The target is the plasmid maintenance system killer protein from Terriglobus roseus.

Target sequence: MTWARLAINCAAAEQVNLSLTRVALHATVEGVIGSFRHAGLEKFFKSGSKAGIQPAHASRLELQLGVLNAAEGPEDMAVPGWKLHALQGKLRGHYAVSVNGNWRMVFAFDGTDAILVDYSDYH

Starting minibinder: MSEERRRRVEAVKDRFIAEVVDPNDLNFAAQVKRLRAFTKARGIPPEDIRAIIAMHVDWYAERKARQ

Co-folded model of the target and the binder:
Amino acid sequence: MTWARLAINCAAAEQVNLSLTRVALHATVEGVIGSFRHAGLEKFFKSGSKAGIQPAHASRLELQLGVLNAAEGPEDMAVPGWKLHALQGKLRGHYAVSVNGNWRMVFAFDGTDAILVDYSDYH
Amino acid sequence: MSEERRRRVEAVKDRFIAEVVDPNDLNFAAQVKRLRAFTKARGIPPEDIRAIIAMHVDWYAERKARQ
Repeated sequence: MTWARLAINCAAAEQVNLSLTRVALHATVEGVIGSFRHAGLEKFFKSGSKAGIQPAHASRLELQLGVLNAAEGPEDMAVPGWKLHALQGKLRGHYAVSVNGNWRMVFAFDGTDAILVDYSDYH
Repeated sequence: MSEERRRRVEAVKDRFIAEVVDPNDLNFAAQVKRLRAFTKARGIPPEDIRAIIAMHVDWYAERKARQ
């Protein structure tokens, strides 16, 4: 890396620091997954361990968790084929997407954060 | 989606892959976060951002299937 390139990177980092104060405030309103109901799904997301999920679902769950982790609201999960829908009754305020067969990923939002993320067989 | 909107959305996705994706980056969740930042910086409307992310989901799934 040349000195000119290193100097540019340092200057960009300084500008990013000023913008990061404003971008960090903006980034704190950006989505993350703030909590899980399902311990096996949480372990899968954080470590890649398939021990607590059905291994055949791993590829689908990786995609769904990746999009959910960046989502700022439920509409961001409206990927074709995922069948995003709002839940009713005791799960009012929660949403679901289809994993495979009757299996669903369920979640709610607290502001821009996904919360209470669950994964269950829906008959 | 119109064909012109599809071409515009696809061009943004292709540019993201060329400019931002590290082929050695195995973390899909991180790629989606970067893609959101990339598209927001370009002023892309939220509906189009969702379409671009959906295309990236398909792109990632296809690459993983080739392993």

Nothing here is measured in a lab: every structure and outcome is a computed prediction.

With alanine in place of the binder's Val32 and proline in place of Lys33, the predicted complex is far less stable. In this second helix, Val32 rests on the target's Gly66 and Ala70, while Lys33 hydrogen-bonds to the backbone of target Gly31 and Asn69. Alanine only grazes its patch, and proline loses those bonds, settling against target Val29 and Ala70 as the binder shifts. Proline's tendency to distort helices may contribute. The starting design remains the template for further swaps.

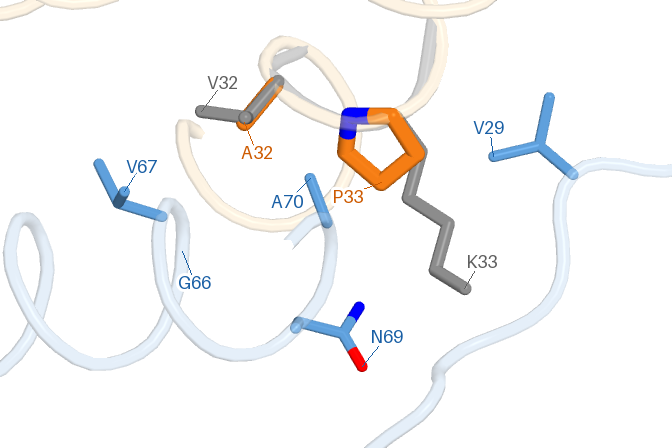
Ala32 and Pro33 near target Val29, Gly66, Val67, Asn69 and Ala70, with old side chains gray, new ones orange and target residues blue. Only one of the repeated predictions is pictured each time, with dashes for its possible hydrogen bonds; a bond that most other predictions lack is treated as absent in the text.

Lysine in place of Phe28, with arginine in place of Lys40, probably impairs binding severely. Phe28 lies across the target's Glu62, Leu63, Gly66 and Val67, and Lys40 forms a salt bridge with target Glu72. The mutant has no reliable docked arrangement. Arginine keeps the positive charge, so the likelier culprit is lysine on a largely nonpolar patch.

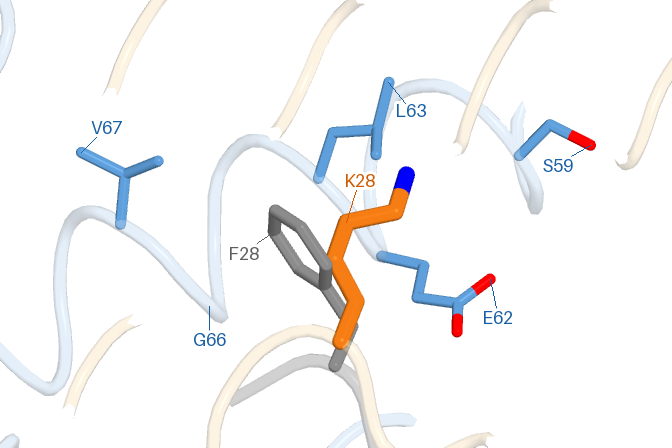
Lys28 overlaid on the template's pose, near target Glu62, Leu63, Gly66 and Val67.

For glutamate in place of Val32 and aspartate in place of Lys33, the predicted outcome is a large loss of engagement. This mutant cannot be placed with confidence either. Glutamate would press a charge against the target's Gly66 and Ala70, and aspartate cannot donate lysine's hydrogen bonds to the target backbone. Either could be responsible.

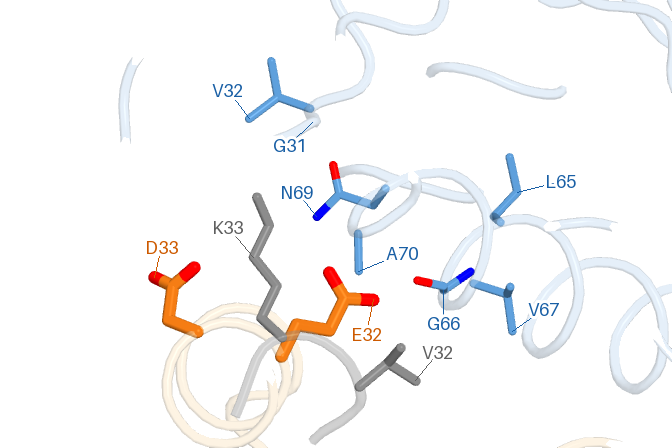
Glu32 and Asp33 overlaid on the template's pose, near target Gly31, Gly66, Asn69 and Ala70.

For methionine in place of Phe28 together with alanine in place of Val32, the computed call on binding is favorable. Methionine, greasy but flexible, still covers the target's Glu62, Leu63 and Gly66, though not Val67. Ala32 makes only glancing contact, and the binder's Arg36 stops packing against target Ala70, so the contacts don't explain the gain. Alanine's tolerance here does cast suspicion on proline in the first mutant. Met28 and Ala32 both enter the template.

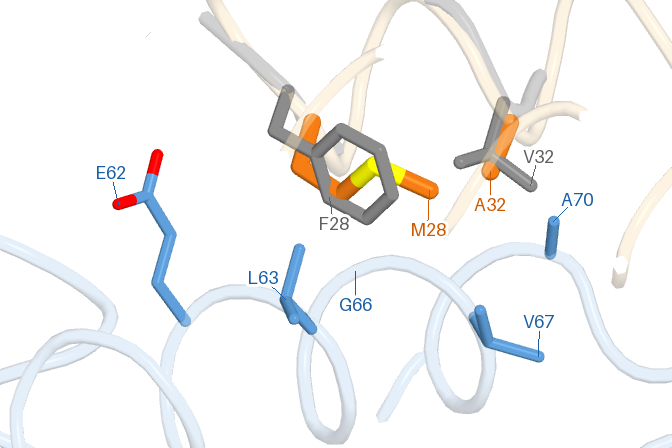
Met28 and Ala32 beside target Glu62, Leu63, Gly66, Val67 and Ala70.

Once valine is in place of both Ile17 and Ala32, the binder is expected to grip about as tightly as the template. Position 17, in the first helix, has no lasting target contact with either side chain. Val32 sits snugly on the target's Gly66, Val67 and Ala70, but the fuller packing brings no net gain in this pairing. Neither swap is kept.

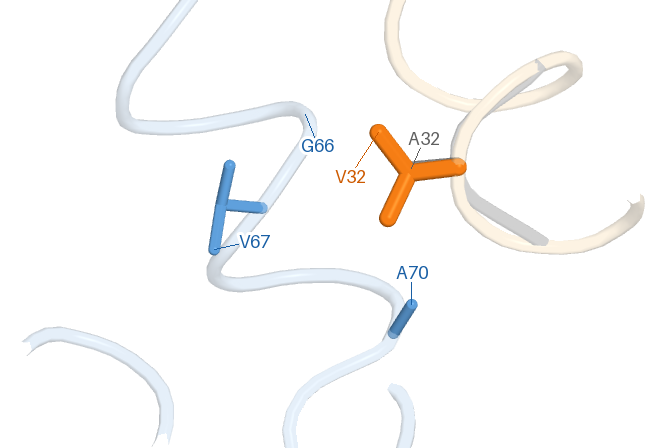
Val32 compared with alanine, beside target Gly66, Val67 and Ala70.

Isoleucine in place of Arg50, with leucine in place of Ala61, greatly weakens predicted binding. Both sit in the binder's third helix. Arg50 lies against the target's acidic Glu75 and Asp76 and forms a salt bridge with the latter, which isoleucine cannot do. Ala61 just brushes target Leu63, where leucine might be crowded. No dependable pose emerges to tell these explanations apart.

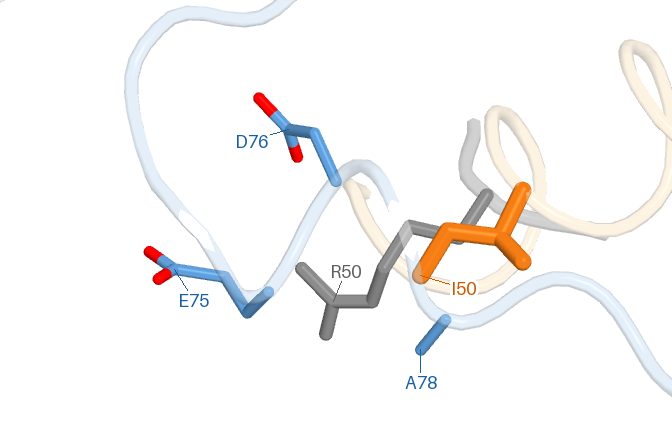
Ile50 overlaid on the template's pose, near target Glu75, Asp76 and Ala78.

With histidine in place of Lys40 and isoleucine in place of Ala54, the modelled complex is much less stable. Isoleucine packs against the target's Val79 and Pro80, a loop that alanine scarcely reaches. However, the shorter, mostly neutral histidine loses the salt bridge to target Glu72. The binder's Val57 also leaves target Trp82, and its Lys64 no longer pairs with target Glu62. The added nonpolar contact apparently cannot cover those losses.

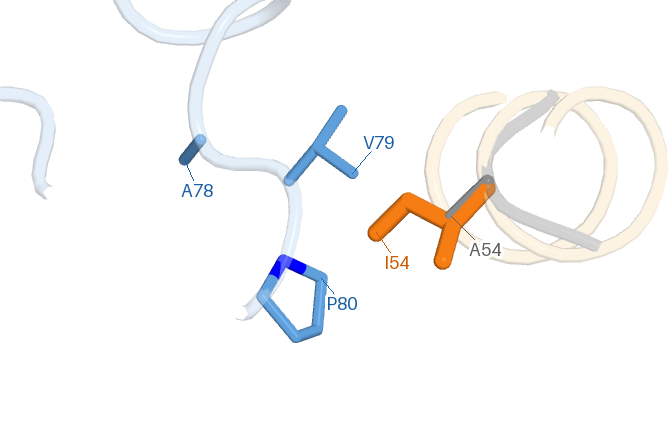
Ile54 compared with alanine, beside target Ala78, Val79 and Pro80.

Leucine in place of both Val57 and Ala61 probably does serious harm to binding. Val57 nestles against the target's Leu63 and Trp82, with Ala61 one helical turn along. The mutant yields no trustworthy complex. Since both swaps stay hydrophobic, added bulk or altered shape is the more plausible problem.

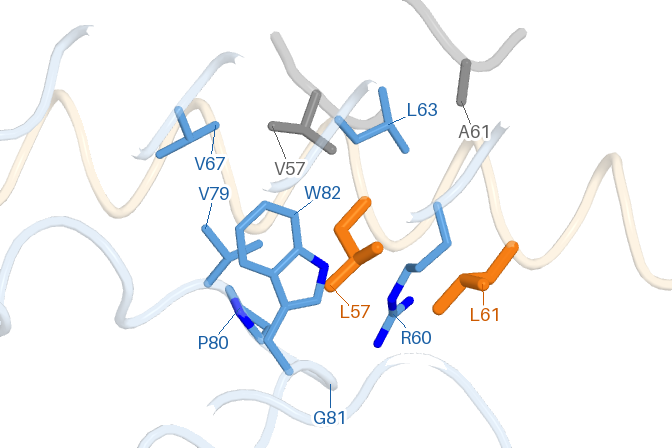
Leu57 and Leu61 overlaid on the template's pose, near target Leu63, Val67, Val79 and Trp82.

The predicted outcome of alanine in place of Arg36, with tyrosine in place of Val57, is a steep drop in engagement. In the template, Arg36 forms salt bridges with the target's Glu72 and Asp76. Alanine removes that charge, while tyrosine brings a large ring to valine's spot by target Leu63 and Trp82. The docking becomes uncertain, and either change could account for it.

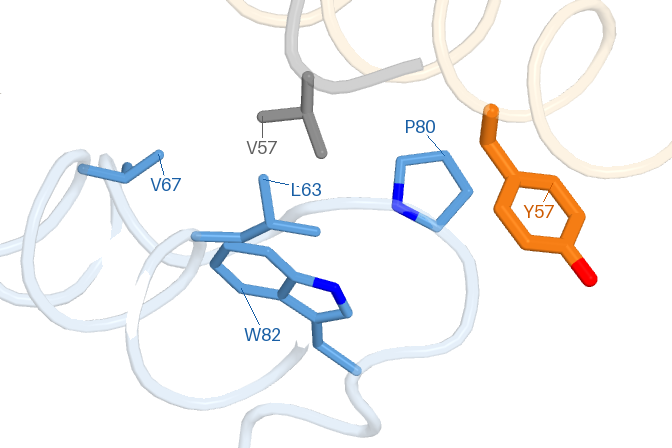
Tyr57 overlaid on the template's pose, near target Leu63, Val67, Pro80 and Trp82.

For leucine in place of Val9 along with valine in place of Ala32, the computed verdict on binding is favorable. Val32 again fills out the contact with the target's Gly66, Val67 and Ala70, and the binder's Ala61 now packs against target Leu63. Position 9, in the first helix, has no steady target contact before or after. Since Val32 gave no gain alongside Val17, Leu9 may help indirectly, perhaps by steadying the fold, but neither swap is tested alone. Both join the template.

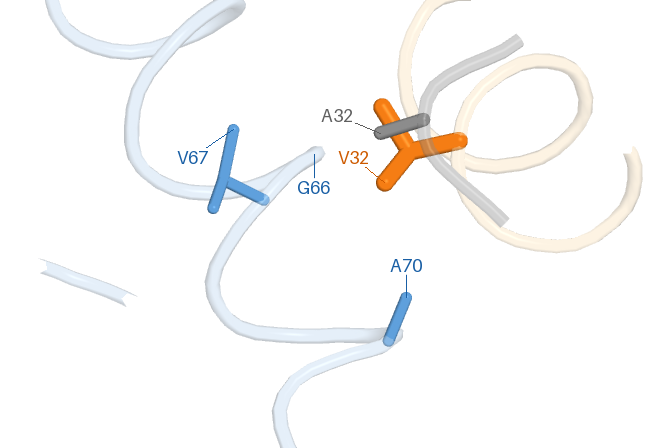
Val32 beside target Gly66, Val67 and Ala70.

Once histidine is in place of Met28 and tryptophan in place of Val57, the binder is predicted to hold on far more loosely than the template. Both template residues touch the target's Leu63. Histidine makes that contact more polar, and tryptophan may be too large to fit beside target Trp82. Without a credible pose, both remain inferences.

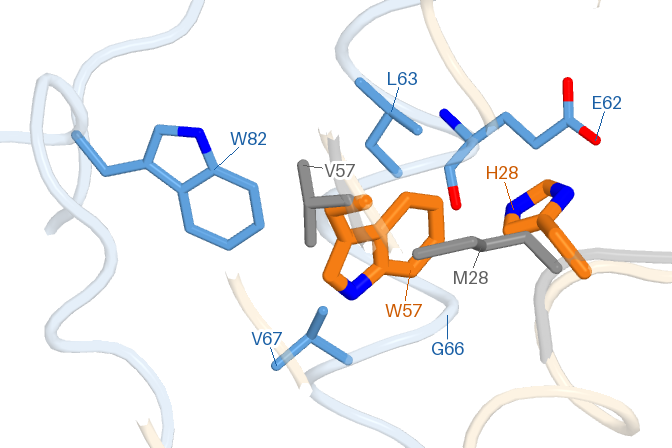
His28 and Trp57 overlaid on the template's pose, near target Glu62, Leu63, Gly66 and Trp82.

Arginine in place of Tyr60, with glutamine in place of Lys64, sharply weakens predicted binding. Tyr60 hydrogen-bonds to the target's Glu62 while packing against it and Leu63, and Lys64 makes a salt bridge to the same glutamate. The mutant has no convincing placement. Arginine could in principle pair with that acid, but moving the positive charge seems a poor substitute for having both ring and lysine.

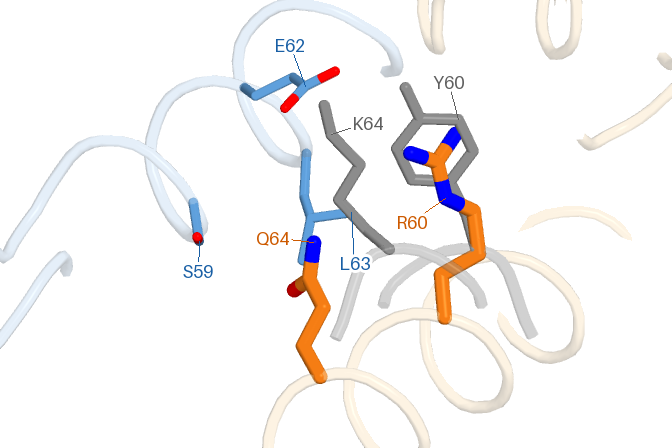
Arg60 and Gln64 overlaid on the template's pose, near target Ser59, Glu62 and Leu63.

With leucine in place of Ala54 and serine in place of Val57, the computed complex is far less stable, and its geometry is unclear. Serine would give up valine's nonpolar packing on the target's Leu63 and Trp82. Leucine adds bulk by target Val79 and Pro80, where isoleucine also accompanied a loss, so room there may be limited.

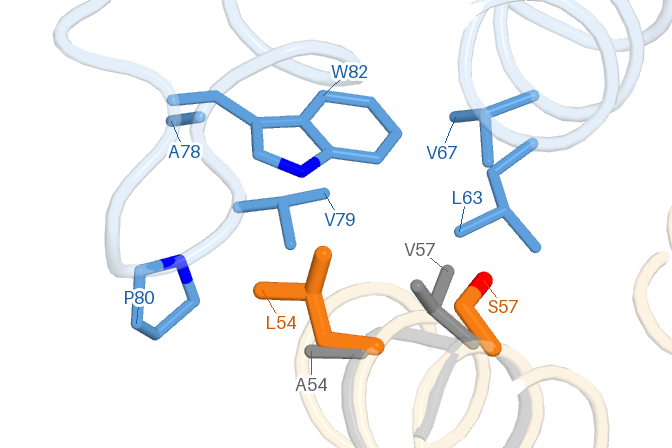
Leu54 and Ser57 overlaid on the template's pose, near target Leu63, Val79, Pro80 and Trp82.

Valine in place of Ala29, with tryptophan in place of Lys40, probably impairs binding badly. Ala29 sits against the target's Phe45, where a branched side chain may not fit, and tryptophan cannot form lysine's salt bridge to target Glu72. No well-defined complex results, so the blame cannot be divided.

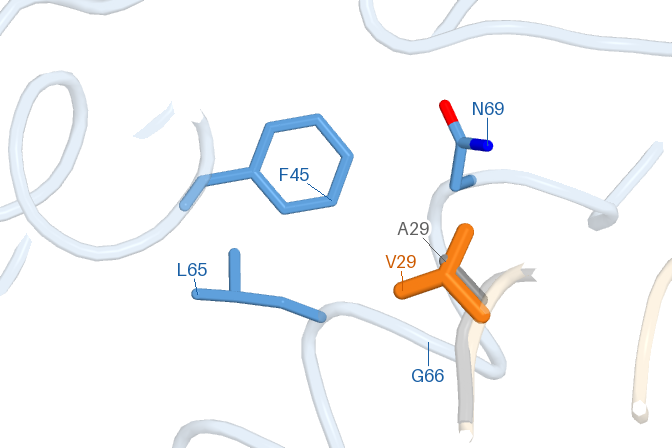
Val29 overlaid on the template's pose, near target Phe45, Leu65, Gly66 and Asn69.

For phenylalanine in place of Met28 and leucine in place of Lys33, the predicted outcome is essentially no change in engagement. The ring regains contact with the target's Val67. Leucine trades lysine's backbone hydrogen bonds and its salt bridge to target Glu30 for packing on target Val29 and Ala70. Meanwhile, the binder's Val32 and Ala61 lose their packing on target Val67 and Leu63, respectively. Gains and losses may cancel, but lysine's polar bonds look dispensable in this combination. The template stays as it is.

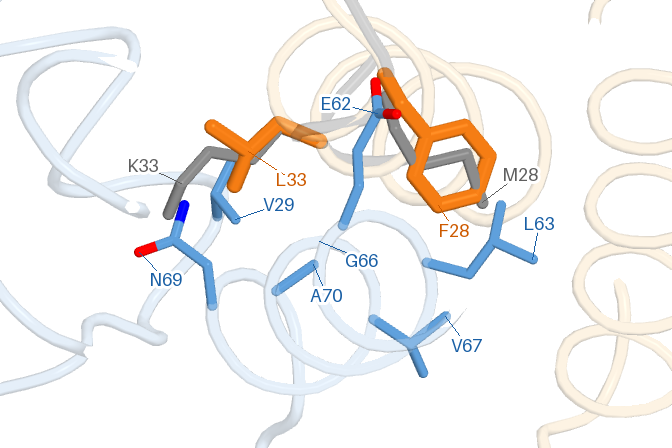
Phe28 and Leu33 compared with the template, beside target Val29, Leu63, Gly66, Val67 and Ala70.

For arginine in place of Val57 plus leucine in place of Ala61, the computed call on binding is strongly unfavorable. Arginine would put a long, charged side chain against the target's Leu63 and Trp82, and leucine again enlarges a residue already touching that same target leucine. Like the earlier Leu61 mutants, this one has no reliable pose.

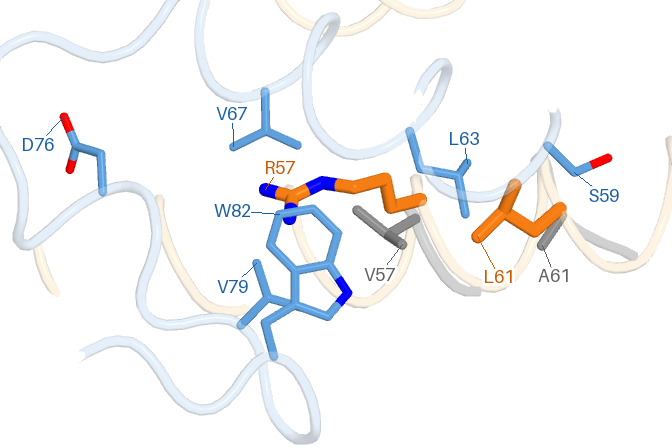
Arg57 and Leu61 overlaid on the template's pose, near target Leu63, Val67, Val79 and Trp82.

Once serine is in place of Val57 and isoleucine in place of Lys64, the expected grip is much looser than the template's. Serine offers little to the target's Leu63 and Trp82, and isoleucine cannot pair with target Glu62. Removing a hydrophobic contact and a salt bridge together plausibly explains why the docking is unresolved.

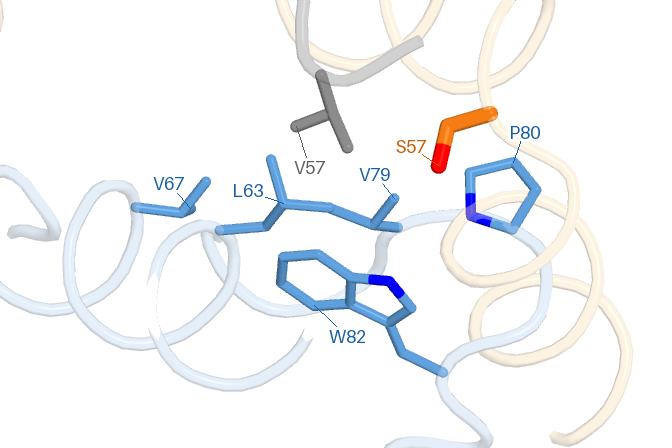
Ser57 overlaid on the template's pose, near target Leu63, Val67, Pro80 and Trp82.

Lysine in place of Met28, with asparagine in place of Arg36, drastically weakens predicted binding. Lysine again brings charge to the patch around the target's Leu63 and Gly66. Asparagine is neutral and probably too short to replace Arg36, which bridges to target Asp76 and hydrogen-bonds to the backbone of target Ala70. The mutant cannot be confidently placed.

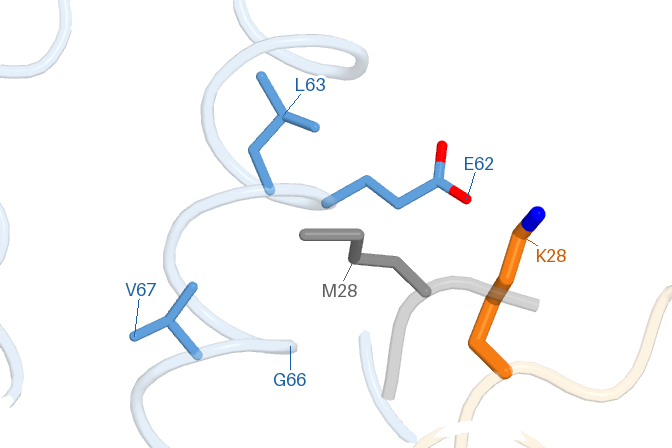
Lys28 overlaid on the template's pose, near target Glu62, Leu63, Gly66 and Val67.

The best design overall differs from the start only by leucine in place of Val9 and methionine in place of Phe28. It is predicted to bind far better, with a confidently modelled interface.

Final minibinder: MSEERRRRLEAVKDRFIAEVVDPNDLNMAAQVKRLRAFTKARGIPPEDIRAIIAMHVDWYAERKARQ

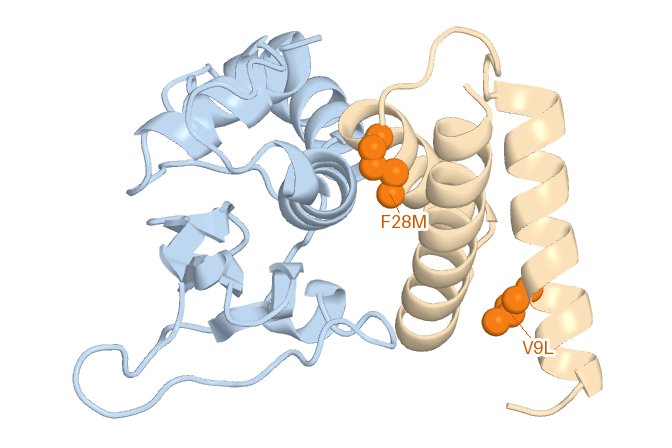
The whole final complex, with the target pale blue, the binder pale orange and the changed side chains, Leu9 and Met28, as orange spheres.

What the predictions favor for this target is a nonpolar center bordered by positive charge, presented by the binder's second and third helices. Every mutant carries paired swaps, so the preferences at single positions are inferred.

In the center, the target's Leu63, Gly66, Val67 and Ala70 suit methionine or phenylalanine at binder position 28, valine or alanine at 32, and the unchanged Ile53. Binder position 57 appears to need compact, hydrophobic valine against target Leu63 and Trp82, since every replacement, whether larger, smaller or charged, comes with a large predicted loss. Alanine is the safest choice at binder positions 29, 54 and 61.

Around the edge, the predictions favor keeping the binder's Arg36 and Arg50 for target Asp76, Lys40 for target Glu72, and Tyr60 with Lys64 for target Glu62. Binder position 33 takes lysine or, alongside Phe28, leucine. They argue against charged or polar side chains in the center, proline or aspartate at 33, extra bulk at the small positions, and giving up the salt bridges to the target's Glu62, Glu72 and Asp76.